The target is a carbohydrate kinase PfkB domain-containing protein from a Euryarchaeota archaeon.

Target sequence: MAQAKRFLRVASTEGLLRFTAVVVATLGPRGSAIYSRDGKIRIPRVPPKRVVDVTGAGDAYRAGFYAGLSRGLDLRRCGILGSSVASFVVEAPGTQTHLPTWAQALSRARKFASF

Starting nanobody, numbered sequentially rather than by an antibody scheme: QVQLVESGGGLVQAGGSLRLSCAVSGRTSSIIAAGWFRQAPGKEREFVATIIWGGGSTLYADSVKGRFTISRDTAKNMVFLQMNSLKIEDTALYYCAVLSPALIAFVSDPSEYDYWGQGTQVTVSS

This is the structural model for those sequences.
């Protein structure tokens, strides 16, 4: 709810009536893909140091994606951030306190794009 | 406002094929994506395949890629899953699901889907 409301606040009233759906597909080891009116964007997998538990990887990806949107980043960078956050979360059991700091997420993301 | 009915499940020997169908009714003009998910006993519901309604782009879980094909008929509001080279580990309750309009849709995540069918059982025997 809060994530969708934040995205909506970026658009004008007429923009809300004409919003193009953005579709994100996480592909596990093969990264992710983002679809919009402008076409398809392939997002590389940001590699974790090791995979211990994939529980919560999807939630982590969404969190990184929305963090990028809230900072005005383009869709490609949002996807790379999503993958970066997920890469940290899978390194420990569960979805507990192993969320990365912003600096940590950026450090891995910067190997794939400027931030 | 949207109802889904799956059919086509059943018992099949390993290496065999099945075709699942999903009839989507109600307010269908707003569908962004349709997908198949499955749940084996004692496991979480998992992504199988998704098709993006407007453009027809398809996405598959690694475990089924090359063996399963998702398709849709937008005129009849039908979603299909052709399952070939079936394995014992494909045994599960298979669900059809559709995703309504959203600004951002994460199509591999079952929690993003608004409407679900009751499921059709697929059982693969050796």
């Amino acid at each position: 709810m809060a994530q969708a409301k934040r995205f909506l606040r970026v658009a004008s009233t007429e923009g809300l009536l004409r919003f193009t759906a953005v579709v994100v597909a996480t592909l596990g080891p093969r990264g992710s893909a983002i679809y919009s009116r402008d076409g398809k964007i392939r997002i590389p997998r940001v590699p974790p140091k090791r995979v211990v538990d994939v529980t919560g990887a999807g939630d982590a990806y969404r969190a990184g994606f929305y963090a990028g949107l809230s900072r005005g980043l383009d869709l490609r960078r949002c996807g790379i951030l999503g993958s970066s956050v997920a890469s940290f979360v899978v390194e420990a059991p569960g979805t507990q306190t192993h969320l990365p700091t912003w600096a940590q997420a950026l450090s891995r993301a910067r190997k794939f794009a400027s931030f | 406002q949207v109802q889904l009915v799956e059919s086509g499940g059943g018992l099949v020997q390993a290496g065999g094929s099945l075709r699942l169908s999903c009839a989507v009714s109600g307010r269908t003009s707003s569908i962004i994506a349709a997908g198949w998910f499955r749940q084996a006993p004692g496991k979480e519901r998992e992504f199988v395949a998704t098709i993006i309604w407007g453009g027809g782009s398809t996405l598959y879980a690694d475990s089924v890629k090359g063996r399963f094909t998702i398709s849709r008929d937008t005129a009849k509001n039908m979603v299909f899953l052709q399952m070939n080279s079936l394995k014992i580990e494909d045994t599960a309750l298979y669900y059809c699901a559709v995703l309504s309009p959203a600004l951002i849709a994460f199509v591999s995540d079952p929690s993003e889907y608004d409407y679900w069918g009751q499921g059709t059982q697929v059982t693969v025997s050796s």

Every structure and outcome here is a model's prediction, not an experimental result.

## Mutant 1: L59K/L103T/I104P

In the nanobody's CDR2, Leu59 rests on target Ala25 and Tyr35. In CDR3, Leu103 touches target Leu8 and hydrogen-bonds to Val22, backbone to backbone, while Ile104 sits against target Val22, Phe65 and Tyr66.

This mutant behaves as a weaker binder in the predictions, so the starting design remains the current lead. No reliable pose emerges. Proline may distort the paired backbone, and the other mutations put polar groups at nonpolar contacts.

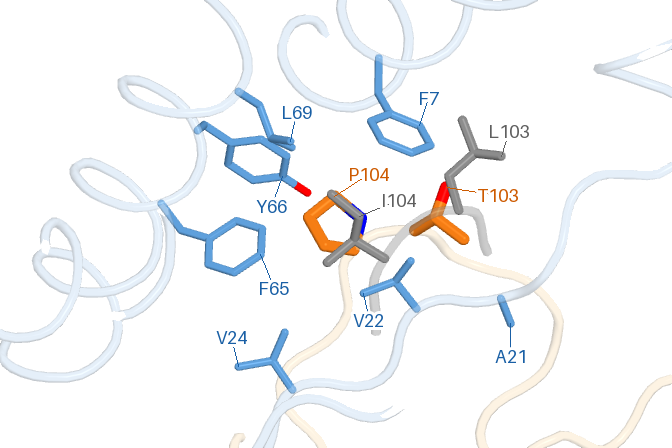
I104P and L103T, overlaid on the lead's pose near target Val22, Phe65 and Tyr66, with old side chains gray, new ones orange and target residues blue. Each close-up shows one of several predicted models, with close polar atoms joined by dashes; some don't hold up in repeat predictions, and the text doesn't count them.

## Mutant 2: S57G/F106R

Binder Ser57 leans on target Tyr35. Phe106, in CDR3, nestles between the target's strand residue Val24 and its helical Tyr61, Arg62, Phe65 and Tyr66.

The pair is expected to worsen binding, and the complex cannot be modelled with confidence. Arginine probably suits this largely nonpolar pocket poorly, especially beside the positive target Arg62.

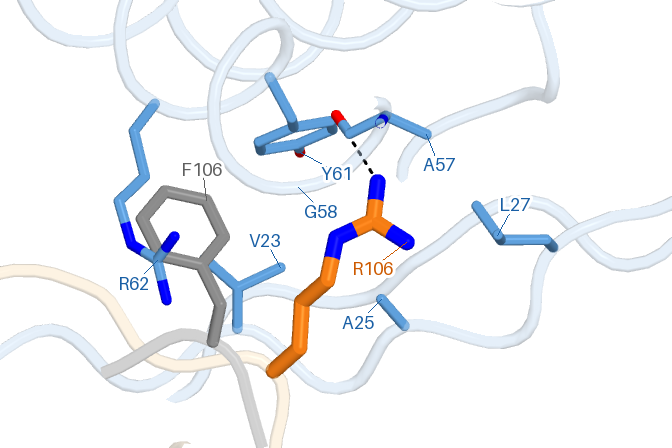
F106R near target Tyr61 and Arg62.

## Mutant 3: A102G/L103F/I104L/F106L

Binder Ala102 only grazes target Ala21. Further along CDR3, Leu103 meets target Leu8 and Val22, while Ile104 and Phe106 share target Phe65 and Tyr66.

The predicted effect is impairment, with no dependable pose. The larger side chains all stay hydrophobic, which suggests that shape matters too, although glycine could also loosen the loop.

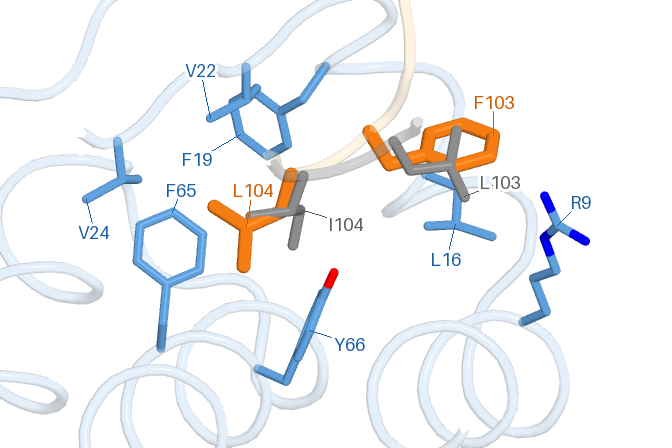
I104L and L103F near target Phe19, Val22 and Phe65.

## Mutant 4: I104V/S108Q/S111D

Binder Ile104 contacts target Val22, Phe65 and Tyr66. Binder Ser108 hydrogen-bonds to the backbone of target Thr26, and Ser111 brushes target Arg62.

With these mutations, the nanobody is expected to bind less strongly. Its placement is uncertain, and so is the cause, though glutamine may be too long to fit where serine meets the target backbone.

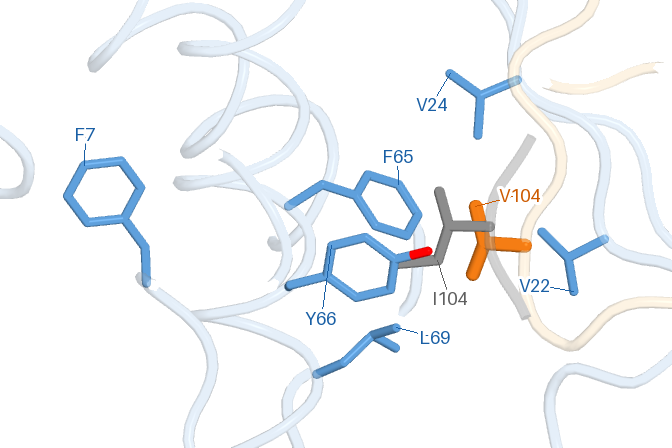
I104V near target Val22, Phe65 and Tyr66.

## Mutant 5: L103F/F106L

Here part of mutant 3 returns. Binder Leu103, beside target Leu8, gains a ring, while Phe106, in the target's aromatic pocket, loses one.

When introduced together, these mutations impair predicted binding and leave the pose unresolved. Leucine may underfill the pocket, and a ring at position 103 apparently offers too little compensation, if any.

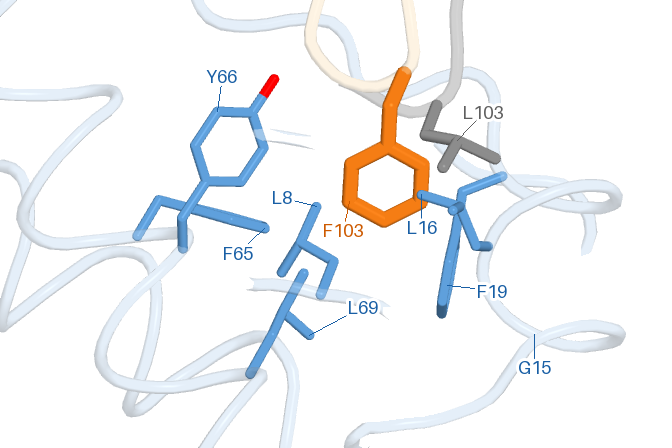
L103F near target Leu8, Leu16 and Phe19.

## Mutant 6: I32D/I104M/A105M

Ile32, in CDR1, has no steady partner. Binder Ile104 lies against target Val22, Phe65 and Tyr66, and binder Ala105 pairs its backbone with those of target Val22 and Val24.

Against the current lead, computed binding is worse, and the new contacts cannot be assigned. A long side chain at position 105 may keep the backbones from approaching closely.

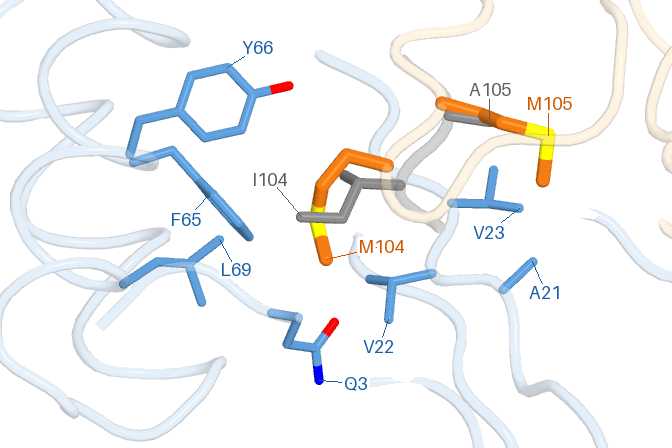
I104M and A105M near target Val22, Val23 and Phe65.

## Mutant 7: L59R/F106P

Binder Leu59 covers target Ala25 and Tyr35, and binder Phe106 fills the pocket between strand and helix.

The mutant is modelled as a compromised binder with no clear pose. Proline removes the aromatic ring and constrains the backbone, while arginine brings charge to a nonpolar contact. Either could be responsible.

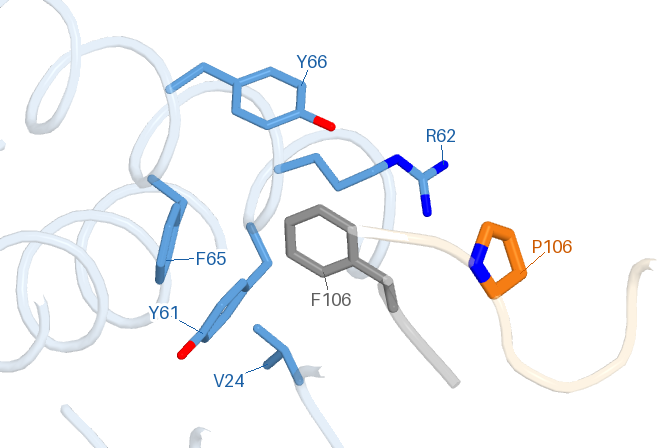
F106P among target Val24, Tyr61, Arg62, Phe65 and Tyr66.

## Mutant 8: I52L/S57D/E112D

In CDR2, Ile52 touches target Val23 and Tyr35, and Ser57 shares that tyrosine. Binder Glu112 forms a salt bridge with target Arg62.

This combination is predicted to improve binding and becomes the current lead. The pose shifts, and binder Asp112 keeps the salt bridge. Binder Leu52 now only skims target Val23, binder Asp57 only skims target Tyr35, and binder Leu59 leaves that tyrosine. These lighter contacts do not explain the gain.

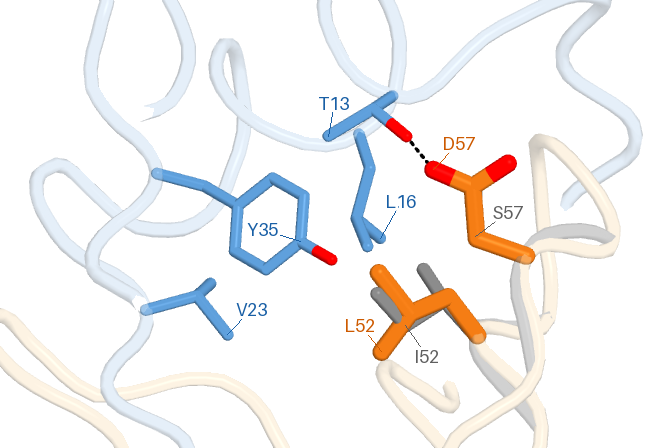
I52L and S57D near target Val23 and Tyr35, with the previous binder overlaid on the mutant's pose.

## Mutant 9: T28A/I32M/F106M/D112L

In the shifted pose, binder Thr28 grazes target Ala4 and Lys5, and binder Ile32 rests on target Leu16 and Thr20. Binder Phe106 still occupies its pocket, and Asp112 pairs with target Arg62.

The prediction is severe impairment, without a trustworthy pose. Losing both the ring and the salt bridge is a plausible cause.

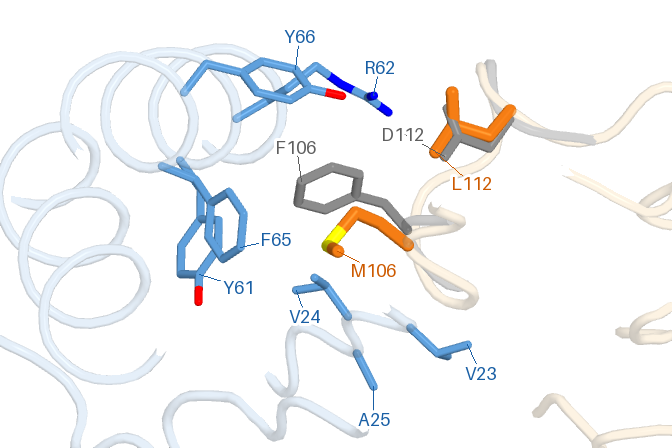
F106M and D112L, overlaid on the lead's pose near target Val24, Arg62 and Phe65.

## Mutant 10: S29F/I104V

Ser29, in CDR1, contacts target Lys5. Binder Ile104 still lies against target Val22, Phe65 and Tyr66.

So mutated, the nanobody is expected to bind more strongly, and both changes carry forward. Binder Phe29 finds no steady partner, while Val104 keeps target Phe65 and Tyr66 but loses Val22. The contacts leave the gain unexplained. I104V also appears in mutant 4, so that loss probably reflects its companion mutations or the earlier background.

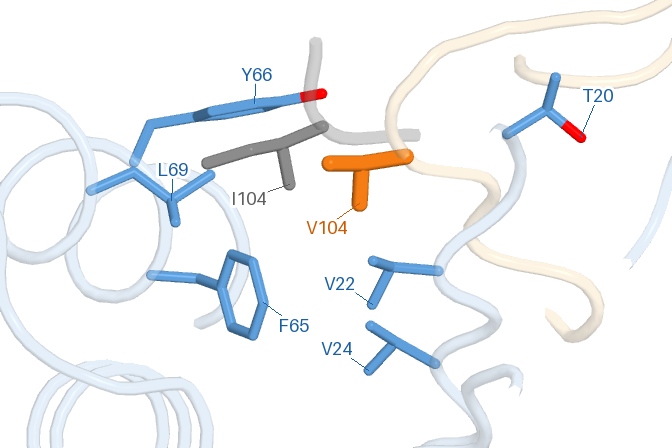
I104V beside target Val22, Phe65 and Tyr66.

## Mutant 11: I31Y/I32F/F106R

Binder Ile31 and Ile32 both meet target Leu16, the former only lightly. Binder Phe106 remains in the aromatic pocket.

Together, these mutations greatly impair predicted binding, and no pose is reliable. Larger CDR1 residues may crowd the interface, but the echo of mutant 2 points toward the cost of burying arginine.

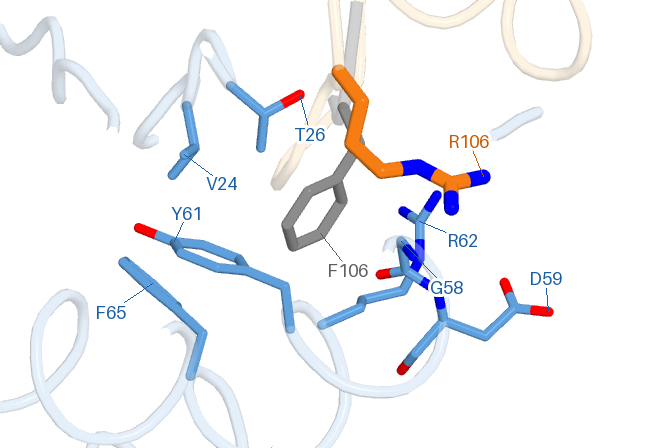
F106R near target Val24, Tyr61, Arg62 and Phe65.

## Mutant 12: L59V/S100N/A105G/D114Q

Binder Leu59 touches target Ala25, and binder Ala105 makes backbone hydrogen bonds with target Val22 and Val24. Ser100 and Asp114, in CDR3, have no consistent target contact.

Computed binding is far better, and this mutant becomes the current lead. Binder Val59 and Gly105 preserve the old contacts, while Asn100 and Gln114 still lack steady partners. The pose shifts: binder Leu99 gains target Val23 as binder Val107 leaves it, and binder Leu103 reaches target Leu17. Glycine may let the loop settle more comfortably along the target strand, though its contribution is not isolated.

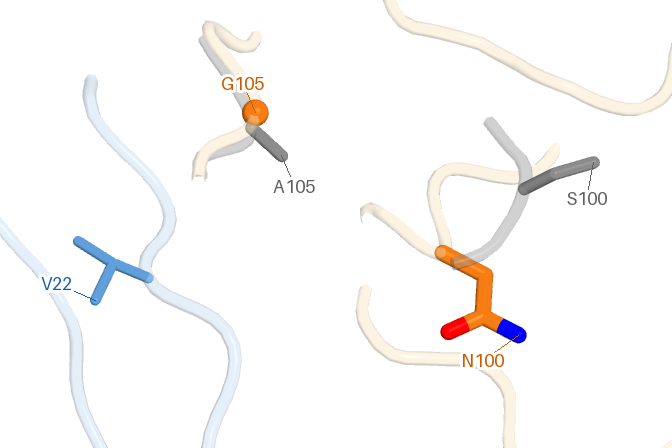
A105G and S100N with target Val22.

## Mutant 13: P101I/L103F/G105I/F106T

Binder Pro101 rests on target Ala21, and binder Leu103 on target Leu17. Leu103 and Gly105 also pair with the target strand, just ahead of the binder's Phe106 in its pocket.

The mutant behaves as a much poorer binder in the predictions, with no settled pose. Branched isoleucine could obstruct the pairing, and threonine is probably too small and polar for the pocket.

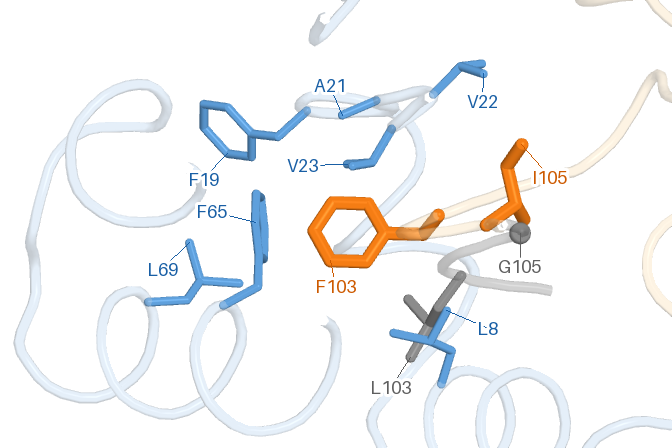
L103F and G105I near target Phe19, Ala21, Val22 and Val23.

## Mutant 14: L52R/L99Y

Binder Leu52 and Leu99 converge on target Val23 from CDR2 and CDR3, and Leu52 also touches target Tyr35.

This pair is expected to worsen binding sharply. The new contacts are unknown, but a charged arginine and a bulky tyrosine probably fit around a small nonpolar valine less well than leucines do.

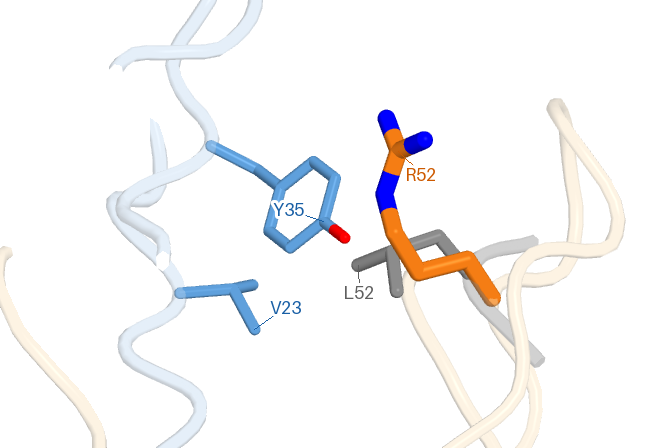
L52R beside target Val23 and Tyr35.

## Mutant 15: G105F/F106W

Binder Gly105 hydrogen-bonds to the backbones of target Val22 and Val24. Binder Phe106 contacts target Val24, Tyr61, Arg62 and Phe65.

The forecast is a large loss of binding, with no dependable placement. Both positions grow, so crowding is the likely problem, whether along the strand, in the pocket or both.

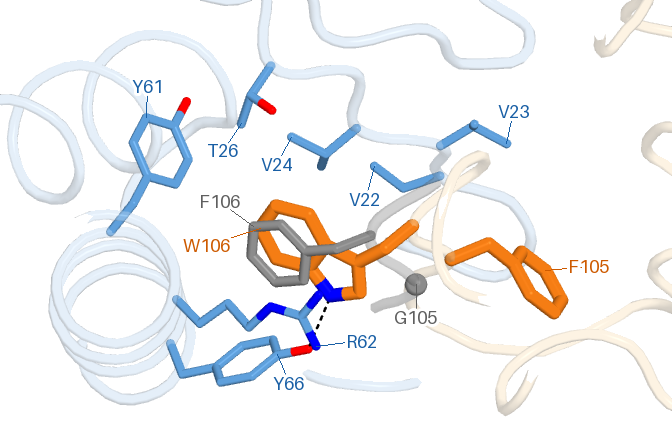
F106W and G105F near target Val22, Val24, Tyr61 and Arg62.

## Mutant 16: S108G/D109N

Binder Ser108 now only brushes target Thr26, and binder Asp109 forms a salt bridge with target Arg62.

With these changes, the nanobody is predicted to bind more strongly, and it becomes the current lead. Binder Gly108 has no steady contact, and Asn109 lies against target Arg62. Binder Asp112 also loses its salt bridge to that arginine, and binder Leu103 leaves target Leu17. Such losses do not account for the gain, though glycine may relieve strain in the loop.

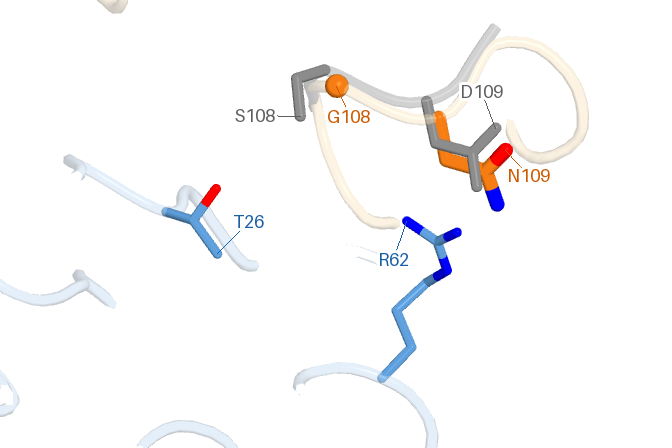
D109N and S108G near target Thr26 and Arg62.

## Mutant 17: D57N/L103D/G105A/G108L

By now, binder Asp57 rests on target Tyr35, hydrogen-bonds to it and forms a salt bridge with target Lys40. Binder Leu103 and Gly105 pair with the target strand, while Gly108 has no regular partner.

These mutations strongly impair modelled binding and leave the pose uncertain. Asparagine cannot keep the salt bridge, aspartate adds charge beside a nonpolar strand, and both glycines gain side chains. Any of these could contribute.

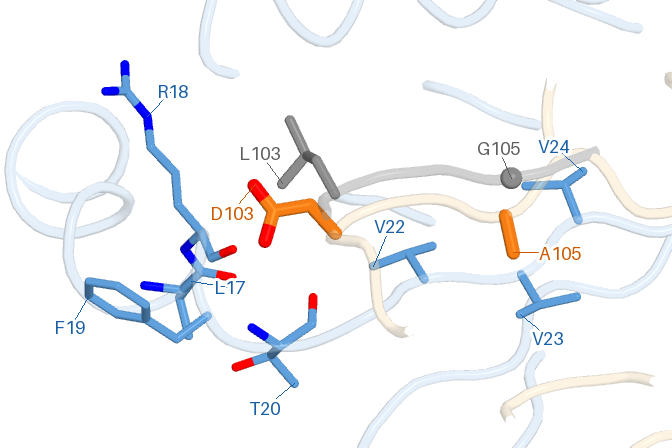
L103D and G105A, overlaid on the lead's pose near target Leu17, Val22 and Val24.

## Mutant 18: L99R/F106Y

Binder Leu99 touches target Val23, and binder Phe106 sits among target Val24, Tyr61, Arg62, Phe65 and Tyr66.

Against the current lead, predicted binding is far worse, with no reliable pose. The pocket may not accommodate tyrosine's hydroxyl, but arginine beside target Val23 could equally explain the loss.

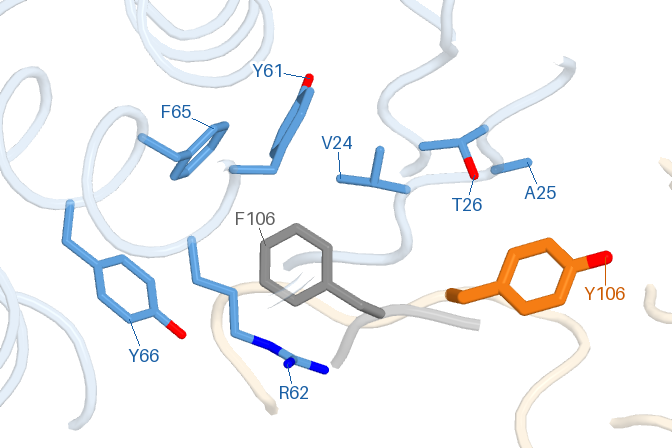
F106Y among target Val24, Tyr61, Arg62, Phe65 and Tyr66.

## What the predictions favor

The best design is mutant 16, which accumulates S29F/I52L/S57D/L59V/S100N/I104V/A105G/S108G/D109N/E112D/D114Q. It is predicted to bind far better than the starting nanobody, through a confidently modelled interface.

Final sequence: QVQLVESGGGLVQAGGSLRLSCAVSGRTFSIIAAGWFRQAPGKEREFVATILWGGGDTVYADSVKGRFTISRDTAKNMVFLQMNSLKIEDTALYYCAVLNPALVGFVGNPSDYQYWGQGTQVTVSS

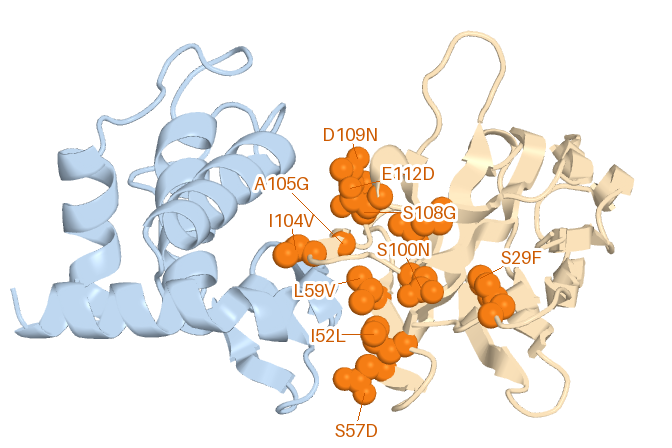
The final complex, with the target pale blue, the binder pale orange and side chains that differ from the start as orange spheres.

The predictions favor a CDR3 that runs along the target strand, with the backbones of binder Leu103, Gly105 and Val107 hydrogen-bonded to target Val22 or Val24. Within this stretch, they favor a compact hydrophobic residue at 104 against target Phe65, glycine at 105, and phenylalanine at 106 between strand and helix. Every mutant that replaces Phe106 fares worse, although none changes it alone.

Around this core, the favored binder has leucines at 52 and 99 on target Val23, valine at 59 on target Leu27, and aspartate at 57 engaging target Tyr35 and Lys40. Glycine at 108 with neutral asparagine at 109 is also preferred, so salt bridges to target Arg62 appear dispensable.

Because the mutations come in groups, the cautions are inferences too. The predictions argue against bulk at binder position 105, proline within the paired stretch, replacement of Phe106, and positive charge at the nonpolar contacts made by positions 52, 59 and 99.